The starting design was an 80-residue minibinder, modelled lying along the edge of a target strand and against a neighbouring helix. Its target was the EKC/KEOPS complex subunit PCC1/LAGE3 from Paragonimus westermani. Every structure and binding effect described here was predicted by computation rather than measured.

Target sequence: MAHSPTAYQLGVHLQFPDERSATIALRTLSVDAPPPRSSVTQTFHQDGKSLICQCVAPLSGDSKCDPSLQLGKLRIAAHAVVDLACLVLETVEAFRSSSLNGSTN

Starting binder sequence: SRERLRIEYFLQASPELAGYDFPLKIRKRTLTITFEEDGVPVSFEIDPGYEDAEDEATFSGRLDENGLLTVDADLVLNVN

The binder's first strand extended the target's sheet, with Arg6, Glu8, Phe10 and Gln12 making backbone hydrogen bonds to the target's Gln15, His13, Gly11 and Gln9. In between, the binder's Leu5, Ile7, Tyr9 and Leu11 pointed into a largely hydrophobic groove between that strand and the helix. A loop passed the target's Tyr8, and the binder's second strand ran back along the helix. Each round made several replacements in the working design, the best one so far.

## Round 1: positions 3, 4 and 5

Predicted binding to the target after E3Y/R4K/L5I was greatly reduced. On the binder's first strand, Glu3 had sat beside the target's like-charged Glu93, Arg4 had only grazed the surface, and Leu5 had nestled against the target's Phe16, Ala85 and Cys86. The variant could not be placed reliably. Isoleucine branches nearer the backbone than leucine and may have fitted poorly, though it was not tested alone.

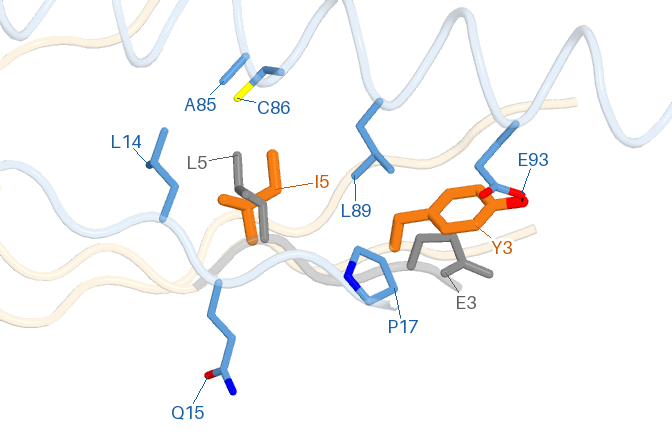
L5I and E3Y near the target's Ala85, Cys86, Leu89 and Glu93, with old side chains gray, new ones orange and target residues blue. Only one of the repeated predictions is pictured each time, with dashes for its possible hydrogen bonds; some don't hold up in repeat predictions, and the text doesn't count them.

## Round 2: positions 2, 3, 9 and 25

Computed affinity following R2K/E3M/Y9L/K25R turned out higher, and this became the working design. The binder's Met3 lay against the target's Glu93 without glutamate's negative charge, plausibly relieving repulsion, and its Ser1 gained a hydrogen bond to that residue. Leu9 kept only the target's Val12 among tyrosine's several partners. The binder's Arg25 preserved a backbone hydrogen bond to the target's His79, while position 2 stayed clear of the interface.

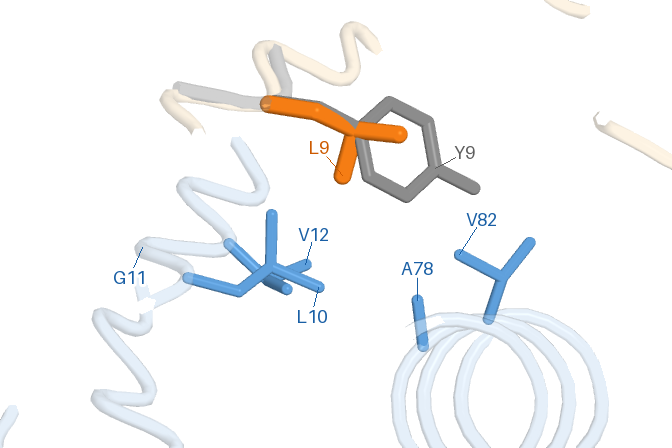
Y9L among the target's Leu10, Val12, Ala78 and Val82.

## Round 3: positions 5, 21 and 24

Variant L5R/D21G/L24V brought a large loss of predicted affinity. The binder's Leu5 had rested on the target's Phe16 and Leu89, whereas its second-strand Asp21 and Leu24 contributed little or no contact. No dependable pose emerged. Burying arginine's charge among hydrophobic residues was a likely cost, although glycine might also have loosened the second strand.

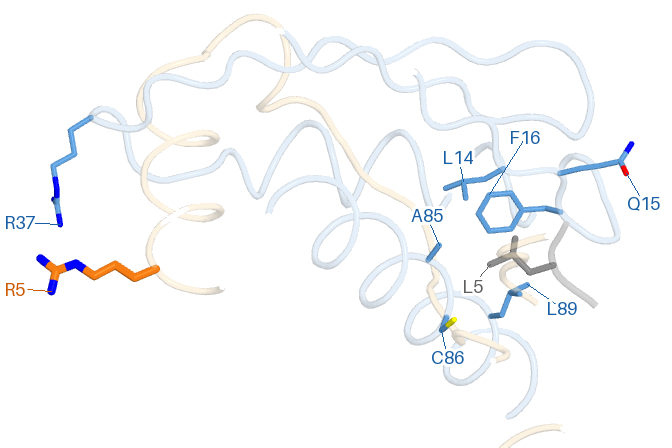
L5R, laid onto the earlier pose, near the target's Phe16, Cys86 and Leu89.

## Round 4: positions 4 and 5

Modelled binding after R4L/L5W fell sharply. The binder's Leu4 made no lasting contact, while Trp5 touched the target's Cys86 and Leu89 but gave up Phe16. The hydrogen bond from the binder's Ser1 also disappeared. Hydrophobicity alone seemed insufficient at position 5, where the indole was perhaps too bulky.

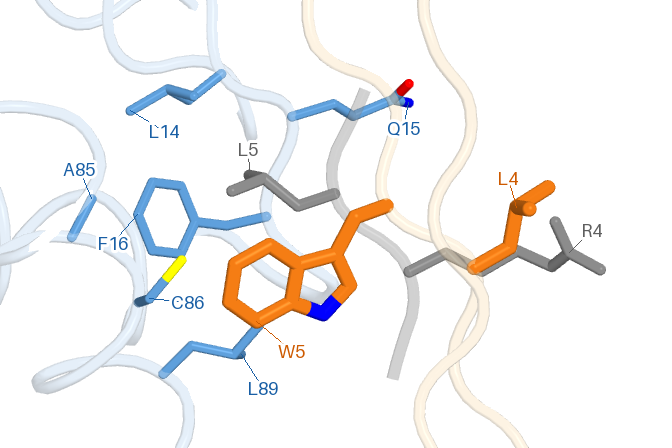
L5W and R4L beside the target's Gln15, Phe16, Cys86 and Leu89.

## Round 5: positions 11 and 27

Predicted affinity following L11Q/R27M was far lower. The binder's Leu11 had bridged the target's strand and helix at Leu10 and Leu71, while its loop residue Arg27 had no regular partner. The variant found no trustworthy placement, possibly because a polar amide was poorly suited to sitting between two leucines.

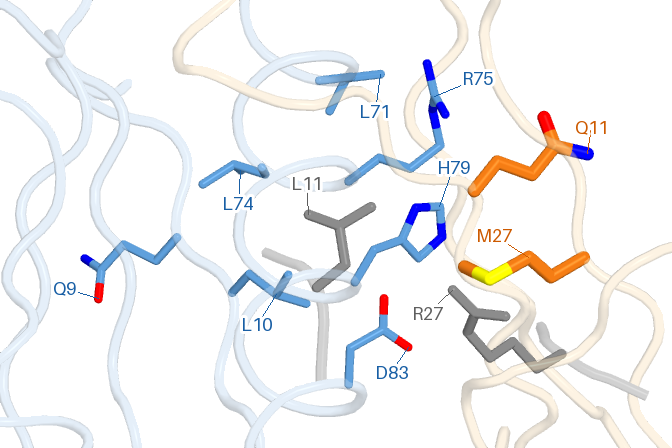
L11Q and R27M, laid onto the earlier pose, with the target's Leu10, Leu71, His79 and Asp83.

## Round 6: positions 48 and 72

Variant P48K/D72T gave a predicted gain in affinity and was carried forward. Neither binder position, one in a loop and one in the last strand, touched the target steadily before or after. Elsewhere, the binder's Ser14 gained a hydrogen bond to the target's Tyr8, and its Leu24 settled against the target's Ala78. Any effect was presumably indirect, through the binder's fold or overall charge.

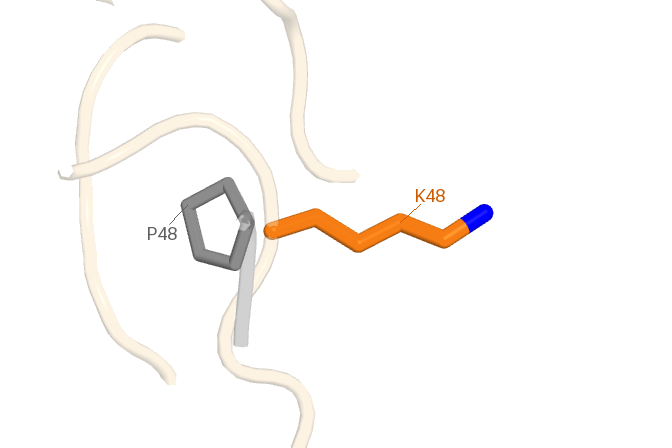
P48K, with no target residue near enough to be drawn.

## Round 7: positions 10, 14 and 17

Binding after F10L/S14E/L17K was predicted to be much weaker. The binder's Leu10 and Glu14 kept their predecessors' contacts. In the loop, Lys17 hydrogen-bonded to the target's Ser68 but left Tyr8 and put a charged side chain against Leu71. The binder's Leu11 also lost that leucine, and its Gln12 came unpaired. The new hydrogen bond apparently could not make up for disturbing this hydrophobic corner.

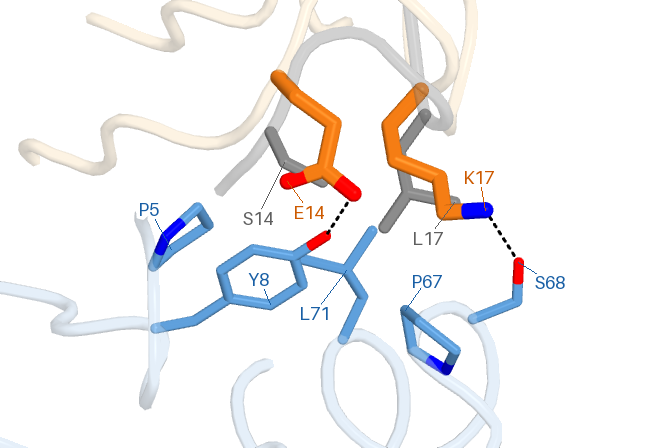
L17K and S14E near the target's Tyr8, Pro67, Ser68 and Leu71.

## Round 8: positions 3, 9 and 13

Computed affinity following M3E/L9Y/A13V dropped steeply. The binder's Glu3 again faced the target's negative Glu93, and its Tyr9 added the target's Leu10 to the Val12 contact. Val13 lost alanine's hold on the target's Tyr8, as did the binder's Ser14 and Leu17, and the pose shifted. Repulsion at one end and a displaced loop at the other could both have contributed.

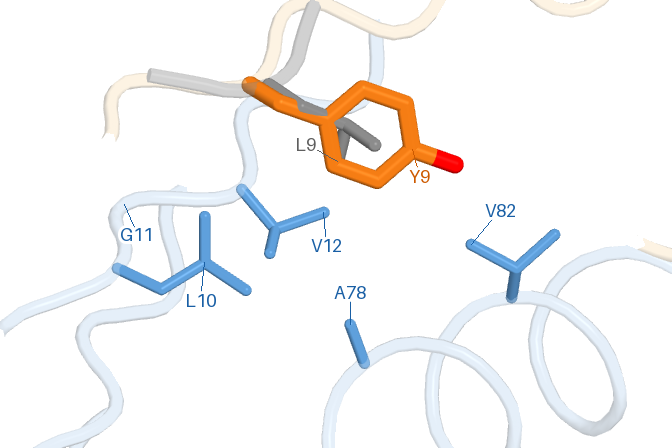
L9Y with the target's Leu10, Val12, Ala78 and Val82.

## Round 9: positions 5 and 23

Variant L5N/P23E showed a large predicted loss of affinity. The binder's Leu5 had filled the space by the target's Leu14, Phe16 and Leu89, and its Pro23 had leaned on the target's Arg75. Glutamate might in principle have paired with that arginine, but no credible complex formed. Polar asparagine probably could not stand in for leucine in such oily surroundings.

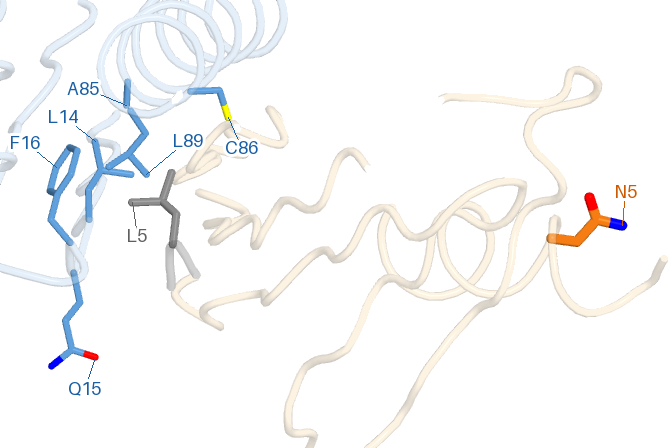
L5N, laid onto the earlier pose, near the target's Leu14, Phe16 and Leu89.

## Round 10: positions 10, 12 and 13

Predicted binding after F10Q/Q12T/A13L was reduced. The binder's Gln10 stayed paired with the target's Gly11 and added a hydrogen bond to His13. However, Thr12 lost its backbone bond to the target's Gln9, the binder's Leu13 and Ser14 left the target's Tyr8, and the pose moved. That movement may have mattered more than the extra hydrogen bond.

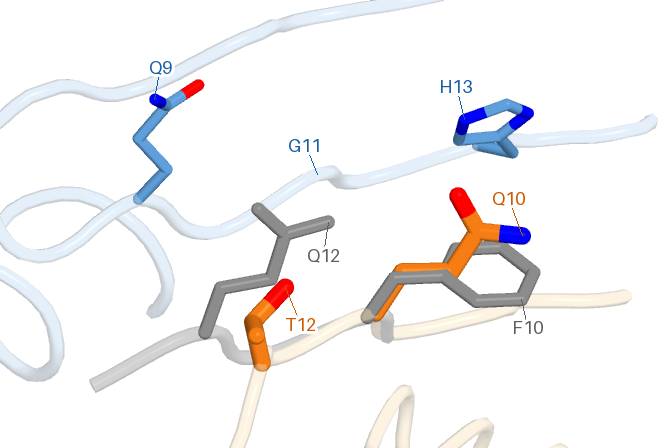
F10Q and Q12T opposite the target's Gln9, Gly11 and His13.

## Round 11: positions 12, 22 and 29

Modelled affinity following Q12N/F22N/R29Y turned out far lower. The binder's Phe22 had reached from the second strand to the target's Leu10, Leu74 and Arg75, and asparagine held none of them. Asn12 lost its strand pairing, position 29 had no steady contact either way, and the binder shifted. Removing a large hydrophobic ring from the groove was a plausible cause.

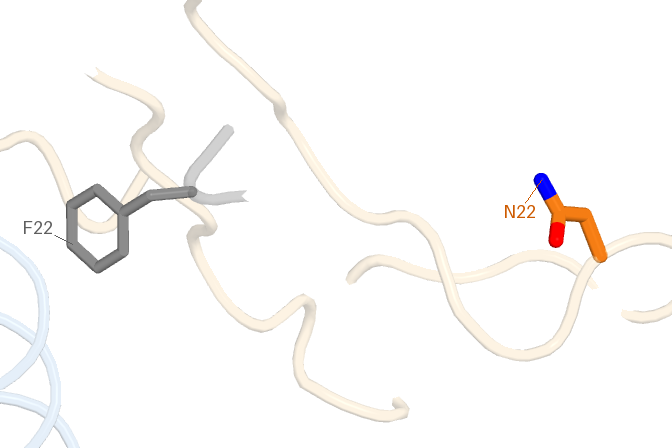
F22N, with the old binder laid onto the new pose and no target residue close enough to draw.

## Round 12: positions 8, 22, 25 and 29

Variant E8L/F22M/R25K/R29N produced a large loss in computed affinity. The binder's Leu8 and Lys25 kept their backbone bonds, Leu8 also leaned on the target's His13, and Asn29 stayed out of contact. Met22 held the target's Leu74 and Arg75 but missed Leu10. A flexible chain may have spanned the groove less well than a ring, though these modest changes did not fully explain the drop.

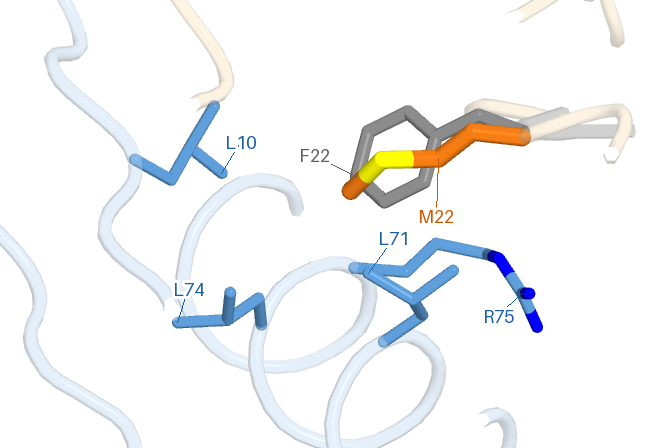
F22M near the target's Leu10, Leu71, Leu74 and Arg75.

## Round 13: positions 8, 13 and 29

Predicted binding after E8M/A13W/R29H was about unchanged, so the working design stayed. The binder's Met8 remained paired with the target's His13, as expected for a backbone interaction, and its His29 had no partner. Trp13 left the target's Tyr8, and the binder's Gln12 and Ser14 lost their hydrogen bonds. Those contacts seemed dispensable, perhaps offset by new ones such as the binder's Phe22 against the target's Leu71.

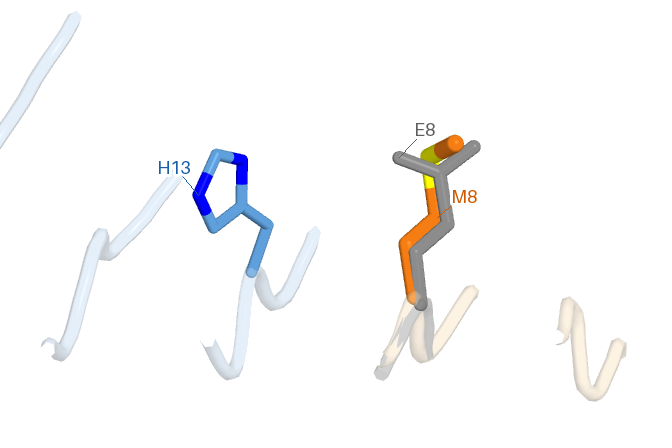
E8M beside the target's His13.

## Round 14: positions 13, 14 and 75

Computed affinity following A13P/S14A/L75M was much lower. The binder's Pro13 and Ala14 largely let go of the target's Tyr8, while Met75, on the last strand, gained the target's Cys86. The pose shifted, and the binder's Leu24 left the target's Ala78. Since similar loop contacts had just proved expendable, proline's constraint on the backbone or the extra reach of methionine seemed likelier explanations.

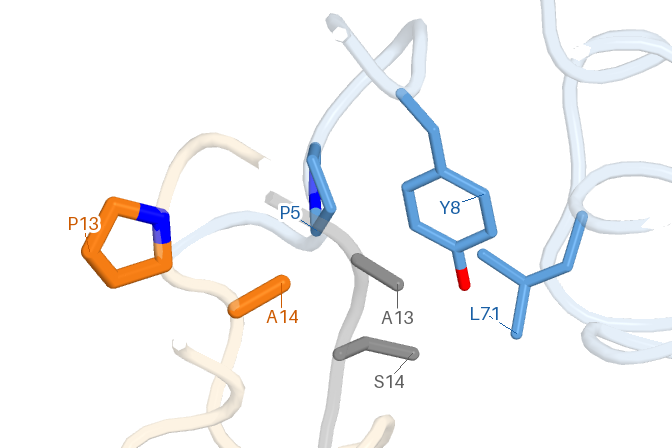
S14A and A13P near the target's Pro5, Tyr8 and Leu71.

## Round 15: positions 13, 23, 24 and 25

Variant A13L/P23W/L24N/R25T led to a large predicted affinity loss. The binder's residues 23 to 25 had lined the target's helix at Arg75, Ala78 and His79, and none of their replacements kept a steady contact. Leu13 only brushed the target, and the binder moved. Rewriting this stretch, including a polar residue in place of leucine, probably cost the second strand its seat.

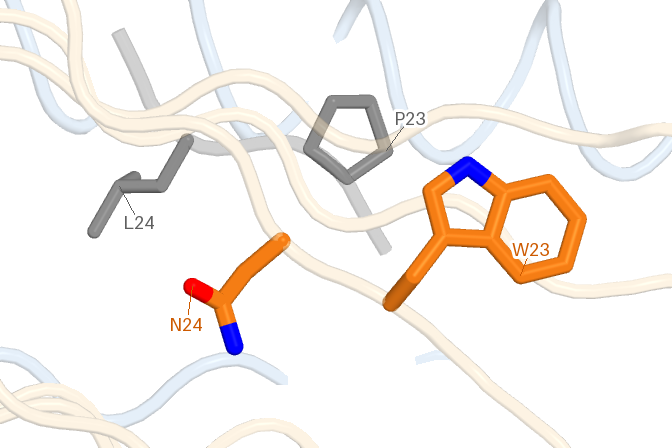
L24N and P23W, with the old binder laid onto the new pose and no target residue within drawing range.

## Round 16: positions 3, 9, 20 and 25

Modelled binding after M3E/L9Y/Y20E/R25K was greatly reduced. The binder's Tyr9 reached the target's Leu10, Val12 and Val82, but its Glu3 restored the like-charge pairing with the target's Glu93. In a shifted pose, Glu20 lost tyrosine's contacts with the target's Ser68 and Leu71, and Lys25 lost the bond to His79. Broader contact at position 9 apparently did not offset these losses.

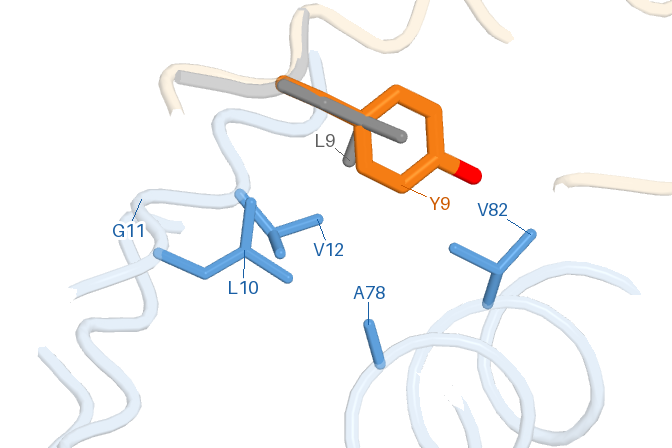
L9Y against the target's Leu10, Val12 and Val82.

## Round 17: positions 11 and 75

Predicted affinity following L11Y/L75D turned out far lower. The binder's Tyr11 lay on the target's Tyr8 instead of Leu10 and Leu71, and the pose shifted. Asp75 lost leucine's faint contact with the target's helix. Tyrosine may have been too large for the groove, while aspartate may have unsettled the binder's last strand.

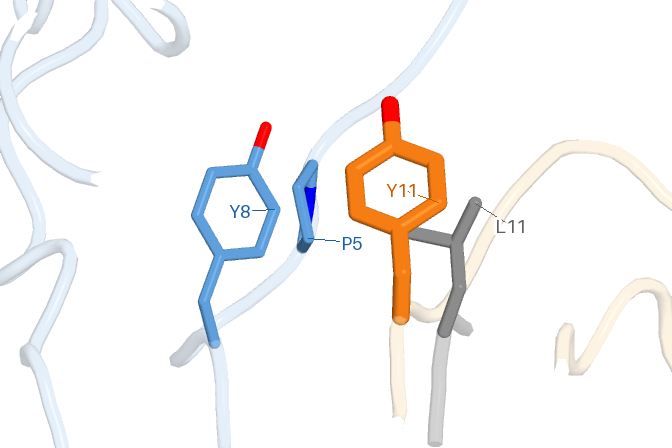
L11Y near the target's Pro5 and Tyr8, with the old binder laid onto the new pose.

## Round 18: positions 8, 17 and 22

Variant E8K/L17A/F22M gave a loss of predicted affinity. The binder's Lys8 preserved the strand pairing, but Ala17 only skimmed the target's Tyr8 and Leu71, where leucine had made solid contact. Met22 touched the target's Leu71 and Arg75 and again missed Leu10. Thinner hydrophobic packing at this end of the groove was a reasonable explanation.

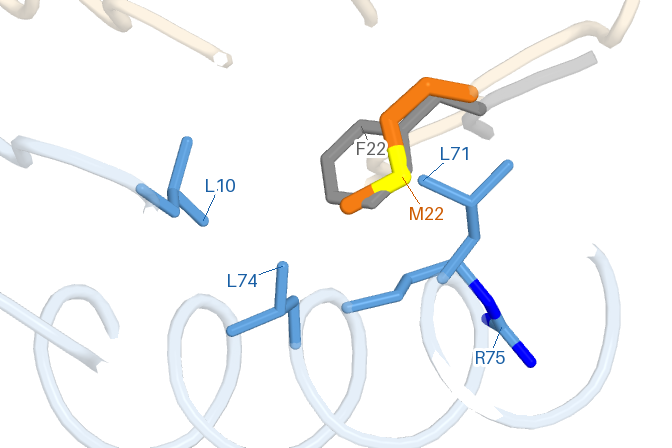
F22M among the target's Leu10, Leu71, Leu74 and Arg75.

## Round 19: positions 10, 12 and 41

Predicted binding after F10I/Q12I/P41S improved, and these replacements were kept. The binder's Ile10 retained its bond to the target's Gly11 and its contact with His13. Ile12 lost the pairing with the target's Gln9, and Ser41, like the proline before it, stayed off the interface. The binder's Tyr20, Phe22 and Arg27 gained the target's Pro67, Leu71 and Cys86, respectively. Isoleucine favors strands and may have steadied this one, but no single replacement could be credited.

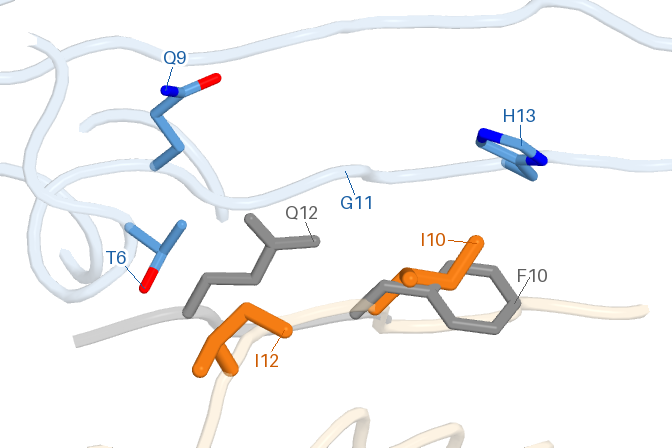
F10I and Q12I alongside the target's Thr6, Gln9, Gly11 and His13.

## What the target wanted

The best design overall combined R2K/E3M/Y9L/K25R, P48K/D72T and F10I/Q12I/P41S. It had a confidently modelled interface and was predicted to bind far better than the start.

Final binder sequence: SKMRLRIELILIASPELAGYDFPLRIRKRTLTITFEEDGVSVSFEIDKGYEDAEDEATFSGRLDENGLLTVTADLVLNVN

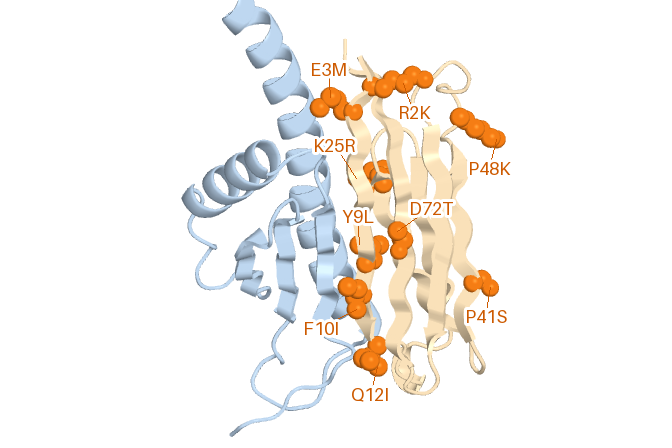
The final complex, with the target pale blue, the binder pale orange and side chains that differ from the start as orange spheres.

Because replacements always came in groups, the lessons for single positions remained inferences. The predictions favored a binder strand paired through positions 6, 8 and 10 with the target's Gln15, His13 and Gly11. Those backbone bonds survived varied side chains, and the best design did without the pairing at 12 and the loop's hydrogen bond to the target's Tyr8.

In the groove, the predictions favored medium-sized aliphatic residues at binder positions 5, 7, 9 and 11, facing the target's Phe16, Leu14, Val12 and Leu10. Every variant that replaced Leu5 or Leu11 fared far worse. Along the helix, they favored the binder's Leu17, aromatic rings at 20 and 22, and an intact stretch from Pro23 to Arg25. Toward the target's acidic Glu90 and Glu93, the final model placed a salt bridge from the binder's Arg27, a hydrogen bond from its Ser1 and an uncharged Met3.

The things to avoid, by these predictions, were an acid at binder position 3, polar or oversized side chains at 5 and 11, and smaller or more polar residues at 17, 20 and 22.